Edits to a nanobody against an acyl carrier protein

The target was an acyl carrier protein from Cellulomonas.

Target sequence: MTAQDVTRHGPGTGPEEIRAVVLRYLARYVDDVAVLDRERLISDGWLDSLAAIGLVAHLERSFGLEVGDEDLELTNFDSLDAVTALVVRKLAG

Starting nanobody, numbered sequentially along the chain: QVQLVESGGGLVQAEGSLRLSCLVSGDTISSHVVGWYRQAPGKQREFVARINLKDRTDYADSVRGRFTISKDNSKKTLYLQMGSLQPEDTAVYYCRLNSGDLYWGQGTQVTVSS

Co-folded model of the target and the binder:
Amino acid sequence: MTAQDVTRHGPGTGPEEIRAVVLRYLARYVDDVAVLDRERLISDGWLDSLAAIGLVAHLERSFGLEVGDEDLELTNFDSLDAVTALVVRKLAG
Amino acid sequence: QVQLVESGGGLVQAEGSLRLSCLVSGDTISSHVVGWYRQAPGKQREFVARINLKDRTDYADSVRGRFTISKDNSKKTLYLQMGSLQPEDTAVYYCRLNSGDLYWGQGTQVTVSS
């Protein structure tokens, strides 16, 4: 079972690739990887509400998903890891 | 179209001061992370200073205490006050605006002579 877990996810939509897409978008707003790893994106002043709306639109287009009102909580968007986890969850259904 | 135009560079003696300006057109600066970077001959472009959306300022260790970044949102202008200049501060200085896309100015030369 464990030897086959990698093949179940397939290339192109694994968590690492989702993280990379999210990172490329967020890097346009913050060019310091240490900021993306340690700081709160919205709470600490790296993204405003308009940039966050743009991020949602980007995720919907990039992954073919829909971000509903229930997903629009600060904790889902306040770090690279949180955004990545949201996308993983939405793609899983 | 977003454009950034730096000015205020020049030749200055060591321990001198310069003030750089960056005029932004085509967007505001109040809702973006804005900053200054520099590139010395033969080196990679490096971070100097930035202001984020909560007006937090960050500086590279090599300039902390000597340089001050500021902005005037109504004039769409970013500033870098450079004091106690040393020859190692010699570089082309670029302003940058991050609006989701990265916008750079063409740069202004600062040369510090001993």
């Amino acid at each position: 079972m464990t030897a086959q877990d990698v093949t179940r996810h397939g290339p192109g939509t694994g968590p690492e690739e989702i993280r990379a897409v999210v990172l490329r978008y967020l890097a346009r707003y913050v060019d310091d990887v240490a900021v993306l790893d340690r700081e709160r994106l919205i709470s600490d002043g790296w993204l405003d509400s308009l940039a966050a709306i743009g991020l949602v639109a980007h995720l919907e287009r990039s992954f073919g998903l829909e971000v509903g009102d229930e997903d629009l909580e600060l904790t889902n968007f306040d770090s690279l890891d949180a955004v990545t986890a949201l996308v993983v969850r939405k793609l899983a259904g | 179209q977003v454009q950034l135009v730096e000015s205020g560079g020049g030749l200055v003696q060591a321990e001198g001061s310069l003030r750089l300006s960056c005029l932004v057109s085509g967007d505001t600066i109040s809702s973006h992370v804005v900053g200054w970077y520099r590139q010395a001959p033969g080196k990679q472009r490096e971070f100097v200073a930035r202001i984020n959306l909560k007006d937090r300022t960050d500086y590279a260790d090599s300039v902390r205490g000597r340089f001050t970044i500021s902005k005037d949102n109504s004039k769409k202008t970013l500033y870098l006050q450079m004091g106690s200049l040393q020859p190692e501060d010699t570089a082309v200085y670029y302003c940058r605006l991050n609006s989701g896309d990265l916008y750079w100015g063409q740069g202004t030369q600062v040369t510090v002579s001993s």

All structures, and all judgements of whether an edit strengthened or weakened binding, were computed rather than measured.

1. The first template, or running best, was the starting design. L53E and R96V replaced Leu53 in CDR2, which lay against target Gly45, Leu47 and Asp48, and Arg96 in CDR3, which formed a salt bridge with target Asp31. The edited binder was predicted to bind much less readily, and the template stood. No reliable pose emerged; a carboxylate near target Asp48 and the loss of the bridge were both plausible causes.

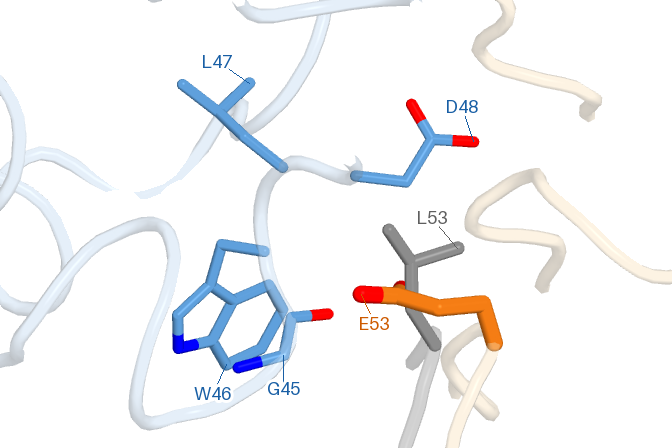
L53E laid onto the template's pose near target Gly45 to Asp48, with the old side chain gray, the new one orange and target residues blue. Throughout, dashed lines are the polar contacts of just the one model drawn; a bond that most other predictions lack is treated as absent in the text.

2. N52Y and D101S changed Asn52, which hydrogen-bonded to the backbone of target Asp44 and rested on Gly45 and Trp46, and Asp101, which paired with target Arg28. Per the model, the pair probably lowered affinity, and it was dropped. The complex could not be placed with confidence, perhaps because two polar links had been removed together.

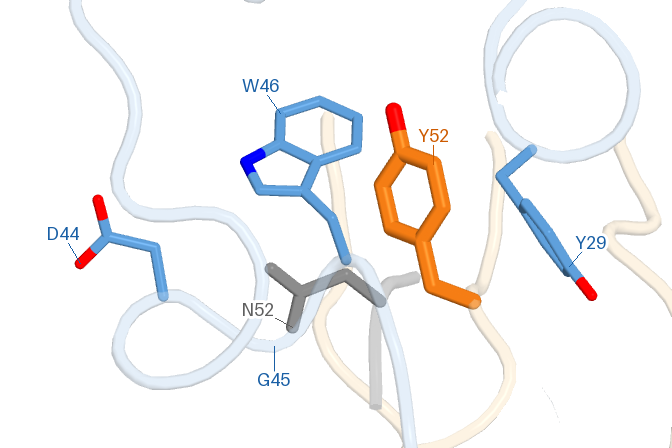
N52Y beside target Asp44, Gly45 and Trp46.

3. D58A shortened a CDR2 residue that only grazed target Trp46. If this edit were made, binding would probably be compromised, so the template was kept. The pose became uncertain, which so marginal a contact did not explain.

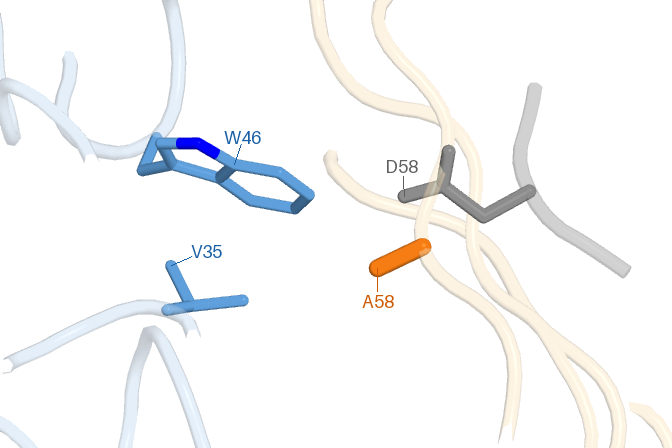
D58A near target Val35 and Trp46.

4. V33Y and R50Y altered two residues lying against target Trp46, Val33 in CDR1 and Arg50 in CDR2; the latter also bridged to target Asp32. The model suggested that affinity fell far below the template's, and neither edit was retained. No dependable pose was found. Two new rings may have crowded the tryptophan, and tyrosine could not replace the charge of arginine.

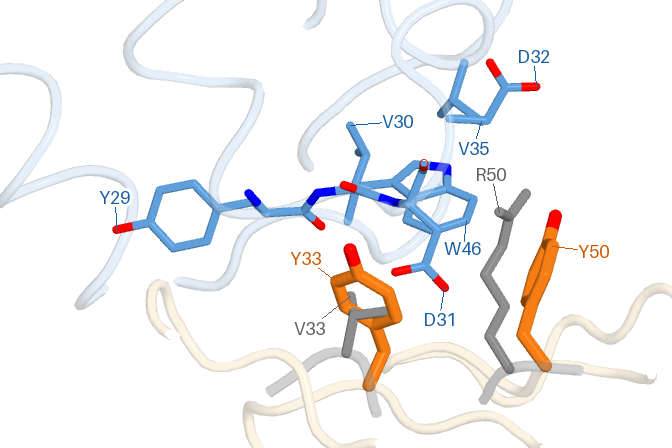
V33Y and R50Y with target Asp31, Asp32 and Trp46.

5. S31G and L53D changed Ser31 in CDR1, which brushed target Asp48, and Leu53, which packed there and shared a backbone hydrogen bond with target Gly45. Expected binding was far weaker than the template's, and the variant was discarded without a settled pose. As in variant 1, an acid at 53 may have been repelled by target Asp48, though neither substitution was tested alone.

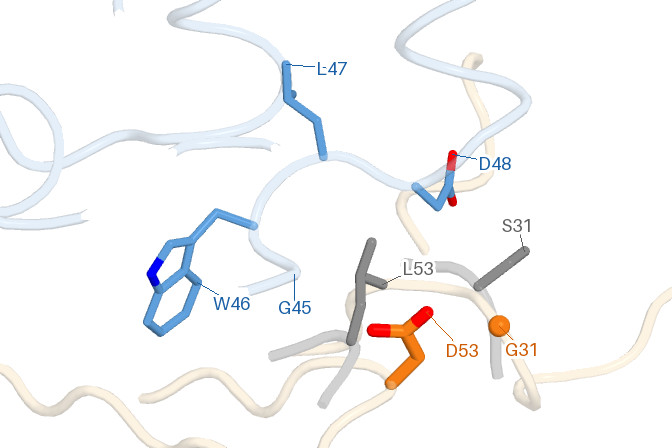
L53D and S31G near target Gly45, Leu47 and Asp48.

6. R96D and N98F replaced Arg96, the partner of target Asp31, and Asn98, which hydrogen-bonded to the backbone of target Arg28 and Tyr29. The binder was now predicted to engage the target far less readily, and the edits were rejected. Its placement was unresolved. Charge reversal opposite target Asp31 and bulk at 98 could each have contributed.

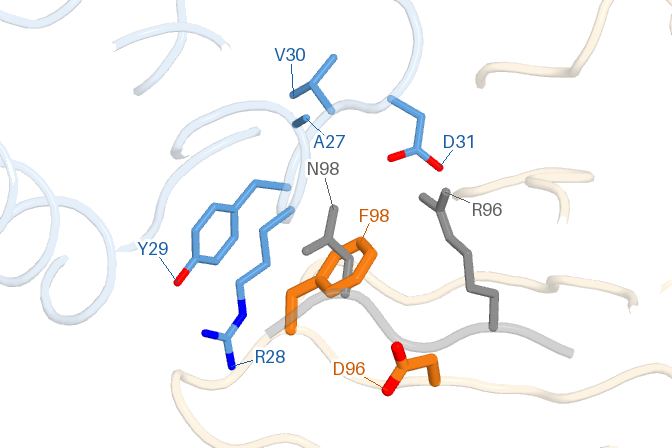
N98F and R96D along target Ala27 to Asp31.

7. K54L and S99Y changed Lys54 in CDR2, which rested on target Asp44 and Gly45, and Ser99 in CDR3, which scarcely reached target Tyr29. According to the model, affinity probably dropped sharply, leaving the template in place. No trustworthy pose resulted. Leucine may have suited this polar patch poorly, or tyrosine may have lacked room.

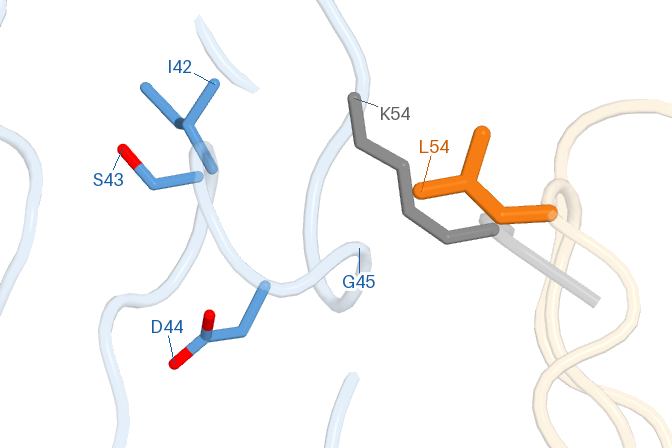
K54L laid onto the template's pose beside target Ile42 to Gly45.

8. G100M added a side chain to Gly100 in CDR3, whose backbone hydrogen-bonded to target Arg28. Were this edit made, binding would probably be improved, and the variant became the template. Met100 packed against target Tyr25, and its backbone bonded to both Arg28 and Tyr29. The added packing, or a better-seated loop, probably accounted for the gain.

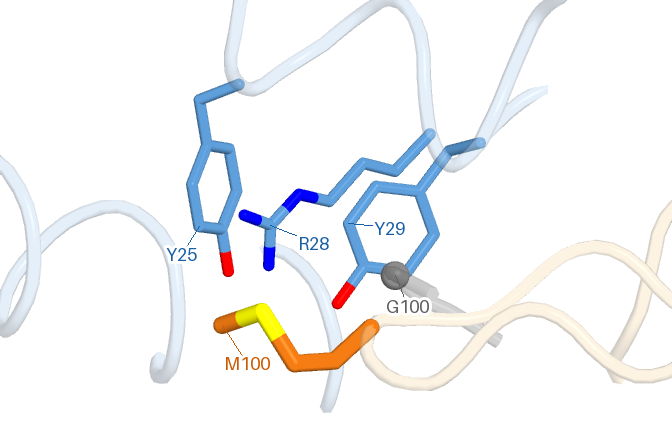
G100M with target Tyr25, Arg28 and Tyr29.

9. K54F and M100G replaced Lys54, now lying along target Ser43 to Gly45, and Met100, which touched target Tyr25. The model put affinity far lower than before, so Lys54 and Met100 stayed. The pose was uncertain. Reversing the previous edit presumably cost something, which obscured the effect of phenylalanine.

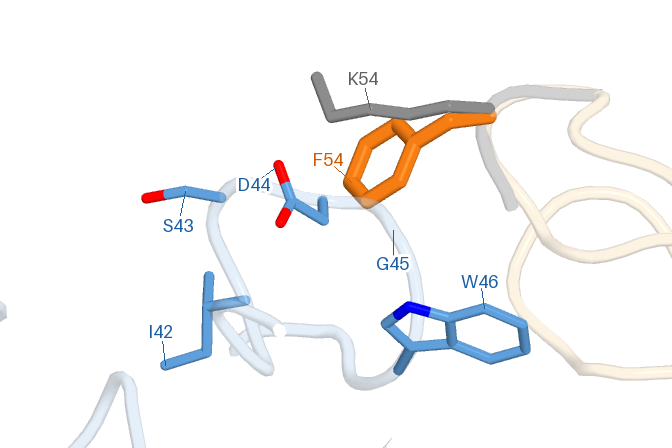
K54F laid onto the template's pose beside target Ile42 to Trp46.

10. N52Y alone replaced the asparagine that bonded to the backbone of target Asp44 and lay against Gly45 and Trp46. We would expect this variant to bind far more weakly than the template, which was retained. No credible pose remained. With the edit isolated, the likely explanation was that a small amide fitted against the target loop where a large ring could not.

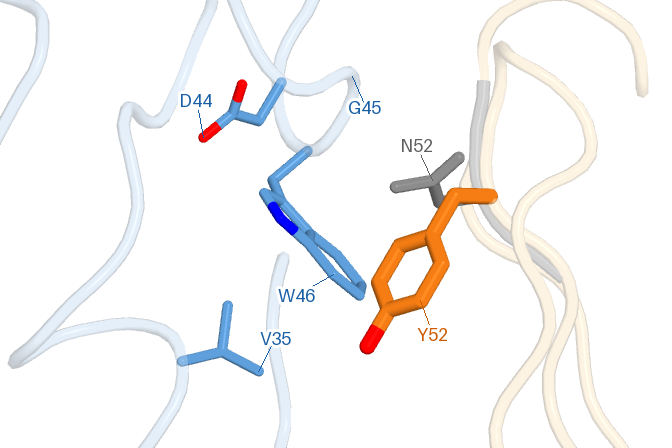
N52Y laid onto the template's pose near target Asp44, Gly45 and Trp46.

11. K54L and M100G again changed the residues touching target Ser43 to Gly45 and target Tyr25, respectively. This binder was predicted to bind much less readily and was set aside. It too lacked a reliable pose. Hydrophobic residues seemed ill suited to 54, but each had been accompanied by another edit.

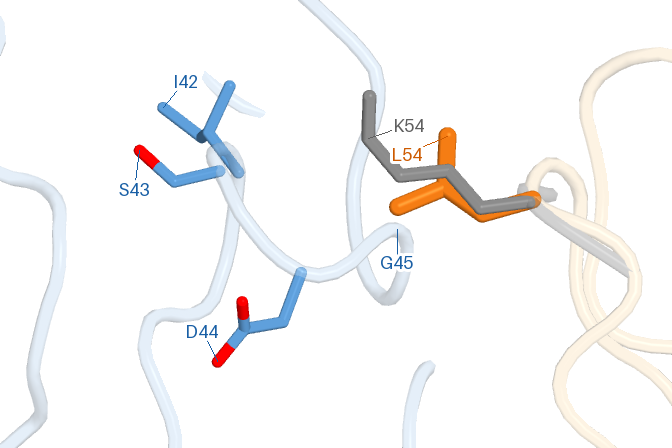
K54L laid onto the template's pose near target Ile42 to Gly45.

12. R96N and L102M replaced Arg96, bridged to target Asp31, and Leu102 in CDR3, which leaned on target Arg28. Per the model, they probably lowered affinity greatly, and neither was kept. Both new residues lacked steady contact, and the pose shifted. Framework Phe47 took up contact with target Asp31 as Tyr37 lost its hydrogen bond there, while binder Arg50 left target Asp32 for Tyr29 and Val30. The replaced residues may have held the binder in register.

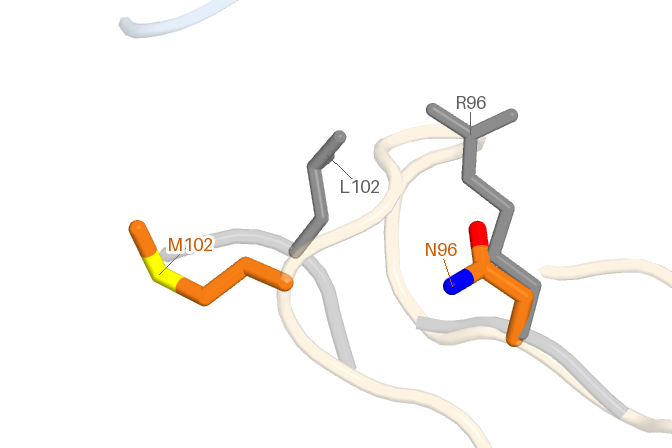
R96N and L102M, with the old binder laid onto the new pose and no target residue near enough to draw.

13. N98L replaced an asparagine that rested on target Tyr29 and hydrogen-bonded to its backbone. If it were made, binding would probably be severely compromised, so the template was unchanged. Leu98 packed on target Tyr29 and Val30 without that bond, and binder Arg50 lost a salt bridge to target Asp31. A bulky nonpolar group probably fitted poorly against this stretch of backbone.

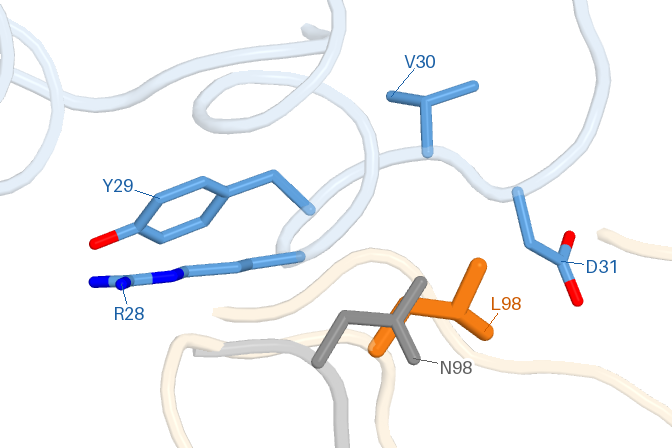
N98L beside target Arg28 to Asp31.

14. N98G and S99G removed the side chains of Asn98, bonded to target Tyr29, and Ser99, which skimmed target Arg28 and Tyr29. The model suggested higher affinity than before, and both edits entered the template. Gly98 made little contact, but Gly99 formed a backbone-to-backbone hydrogen bond with target Arg28, and Arg96 bonded to the backbone of target Ala27 and Arg28. Binder Tyr37 and Arg50 lost their links to target Asp31, and Met100 left target Tyr25. The glycines probably let CDR3 settle against the target backbone, suggesting that bulk had mattered more in variant 13 than the lost bonds.

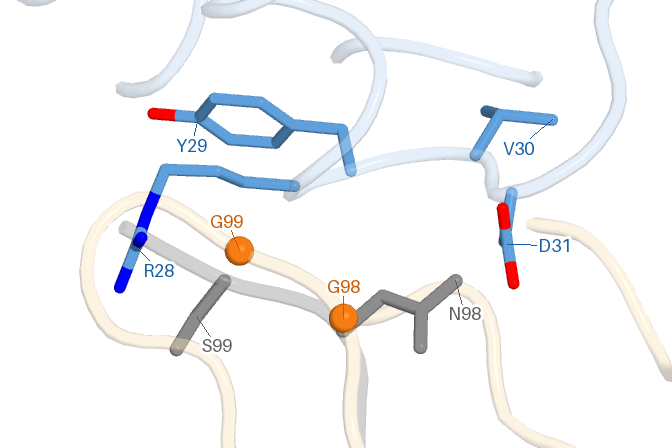
N98G and S99G beside target Arg28 to Asp31.

15. R56S shortened the CDR2 arginine that formed a salt bridge with target Glu39. Binding was expected to be far weaker than the template's, and Arg56 was kept. Ser56 made no lasting contact, and Arg96 lost its bond to target Arg28. Serine had neither the reach nor the charge for the bridge, which probably helped to steady the wider interface.

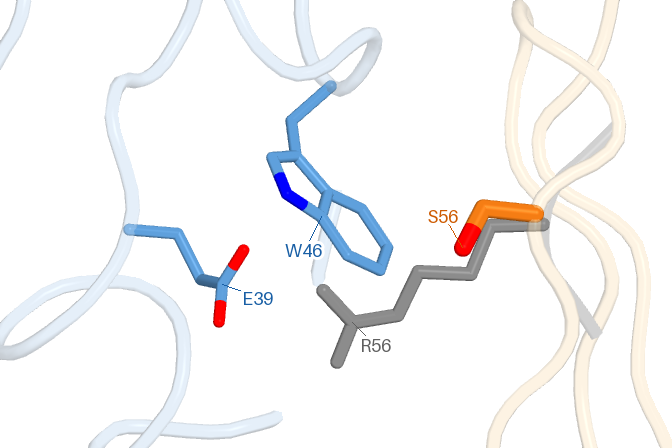
R56S with target Glu39 and Trp46.

16. D55G and M100E changed Asp55 in CDR2, which had no steady contact, and Met100, whose backbone bonded to target Arg28 and Tyr29. The binder was predicted to bind more readily and became the template. Gly55 stayed clear of the target, Glu100 kept both backbone bonds, and Lys54 exchanged packing on target Asp44 for a hydrogen bond to the backbone of Ser43. Glycine may have relaxed the CDR2 turn, but the two edits were not separated.

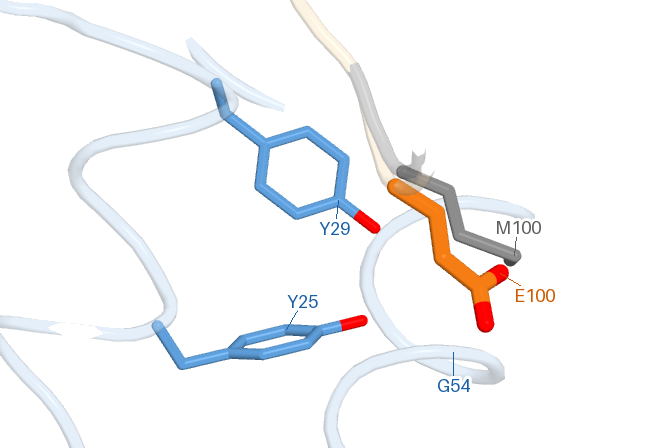
M100E near target Tyr25, Tyr29 and Gly54.

17. S31D and E100G changed Ser31, at the edge of target Asp48, and Glu100, bonded through its backbone to target Arg28 and Tyr29. By the model's estimate, affinity probably fell steeply, and the edits were dropped. Gly100 kept those bonds, but the binder's new Asp31 lay close to target Asp48, and Lys54 slipped from target Ser43 back to Asp44. Repulsion between the acids was a likely cause, although variant 8 had also disfavored glycine at 100.

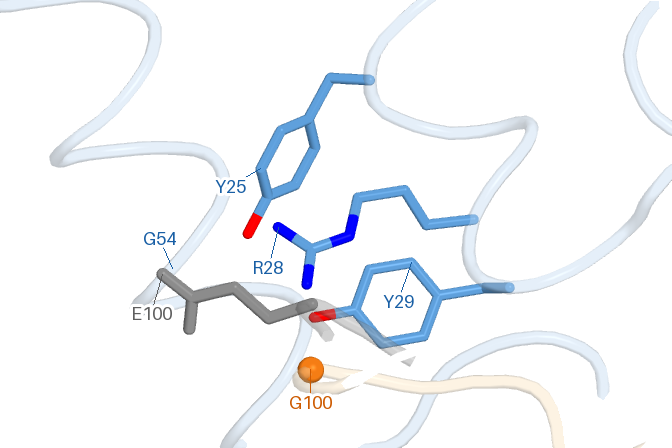
E100G with target Tyr25, Arg28 and Tyr29.

18. N52F and E100R replaced Asn52, bonded to the backbone of target Asp44 and Gly45, and Glu100, which lay at target Arg28 and Tyr29. With these edits, binding would probably be greatly compromised, so the template stood. No convincing pose was obtained. A ring at 52 probably fitted as poorly as in variant 10, and Arg100 may also have been repelled by target Arg28.

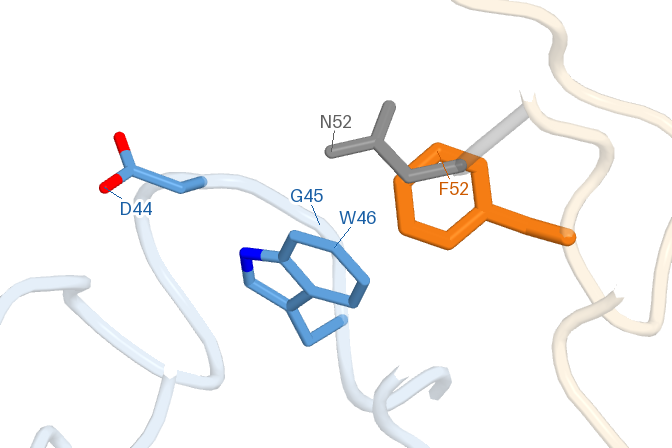
N52F beside target Asp44, Gly45 and Trp46.

Variant 16 was the best design overall, carrying D55G, N98G, S99G and G100E relative to the start. It was predicted to bind far better than the starting design, with a confidently modelled interface.

Final sequence: QVQLVESGGGLVQAEGSLRLSCLVSGDTISSHVVGWYRQAPGKQREFVARINLKGRTDYADSVRGRFTISKDNSKKTLYLQMGSLQPEDTAVYYCRLGGEDLYWGQGTQVTVSS

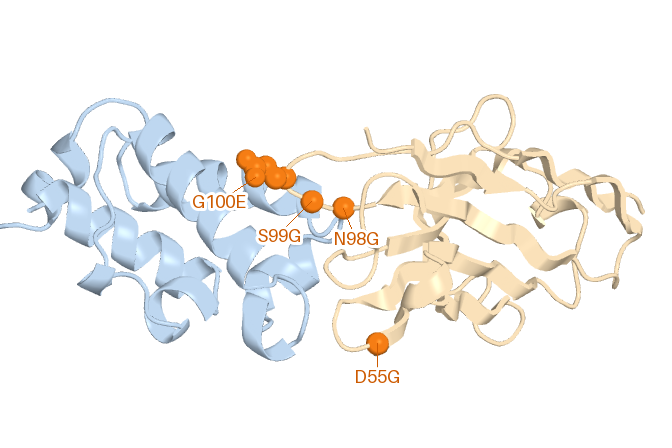
The final complex, with the target pale blue, the binder pale orange and the side chains that differ from the start as orange spheres.

The predictions favored a binder that held two parts of the target. At target Ser43 to Asp48, they favored a small amide at binder position 52 to bond with the backbone, leucine at 53 for packing, lysine at 54, and Val33 and Arg50 against target Trp46. Long, positive side chains at 50 and 56 reached target Asp32 and Glu39. At target Ala27 to Tyr29, they favored backbone hydrogen bonding, supplied by Arg96, a flexible glycine pair at 98 and 99, and glutamate or methionine rather than glycine at 100. Single edits argued against tyrosine at 52, leucine at 98, and shortening Arg56 or Asp58. Paired edits argued, less directly, against acids at 31 or 53 near target Asp48, rings at 33 and 50, hydrophobic residues at 54, and the loss of Arg96.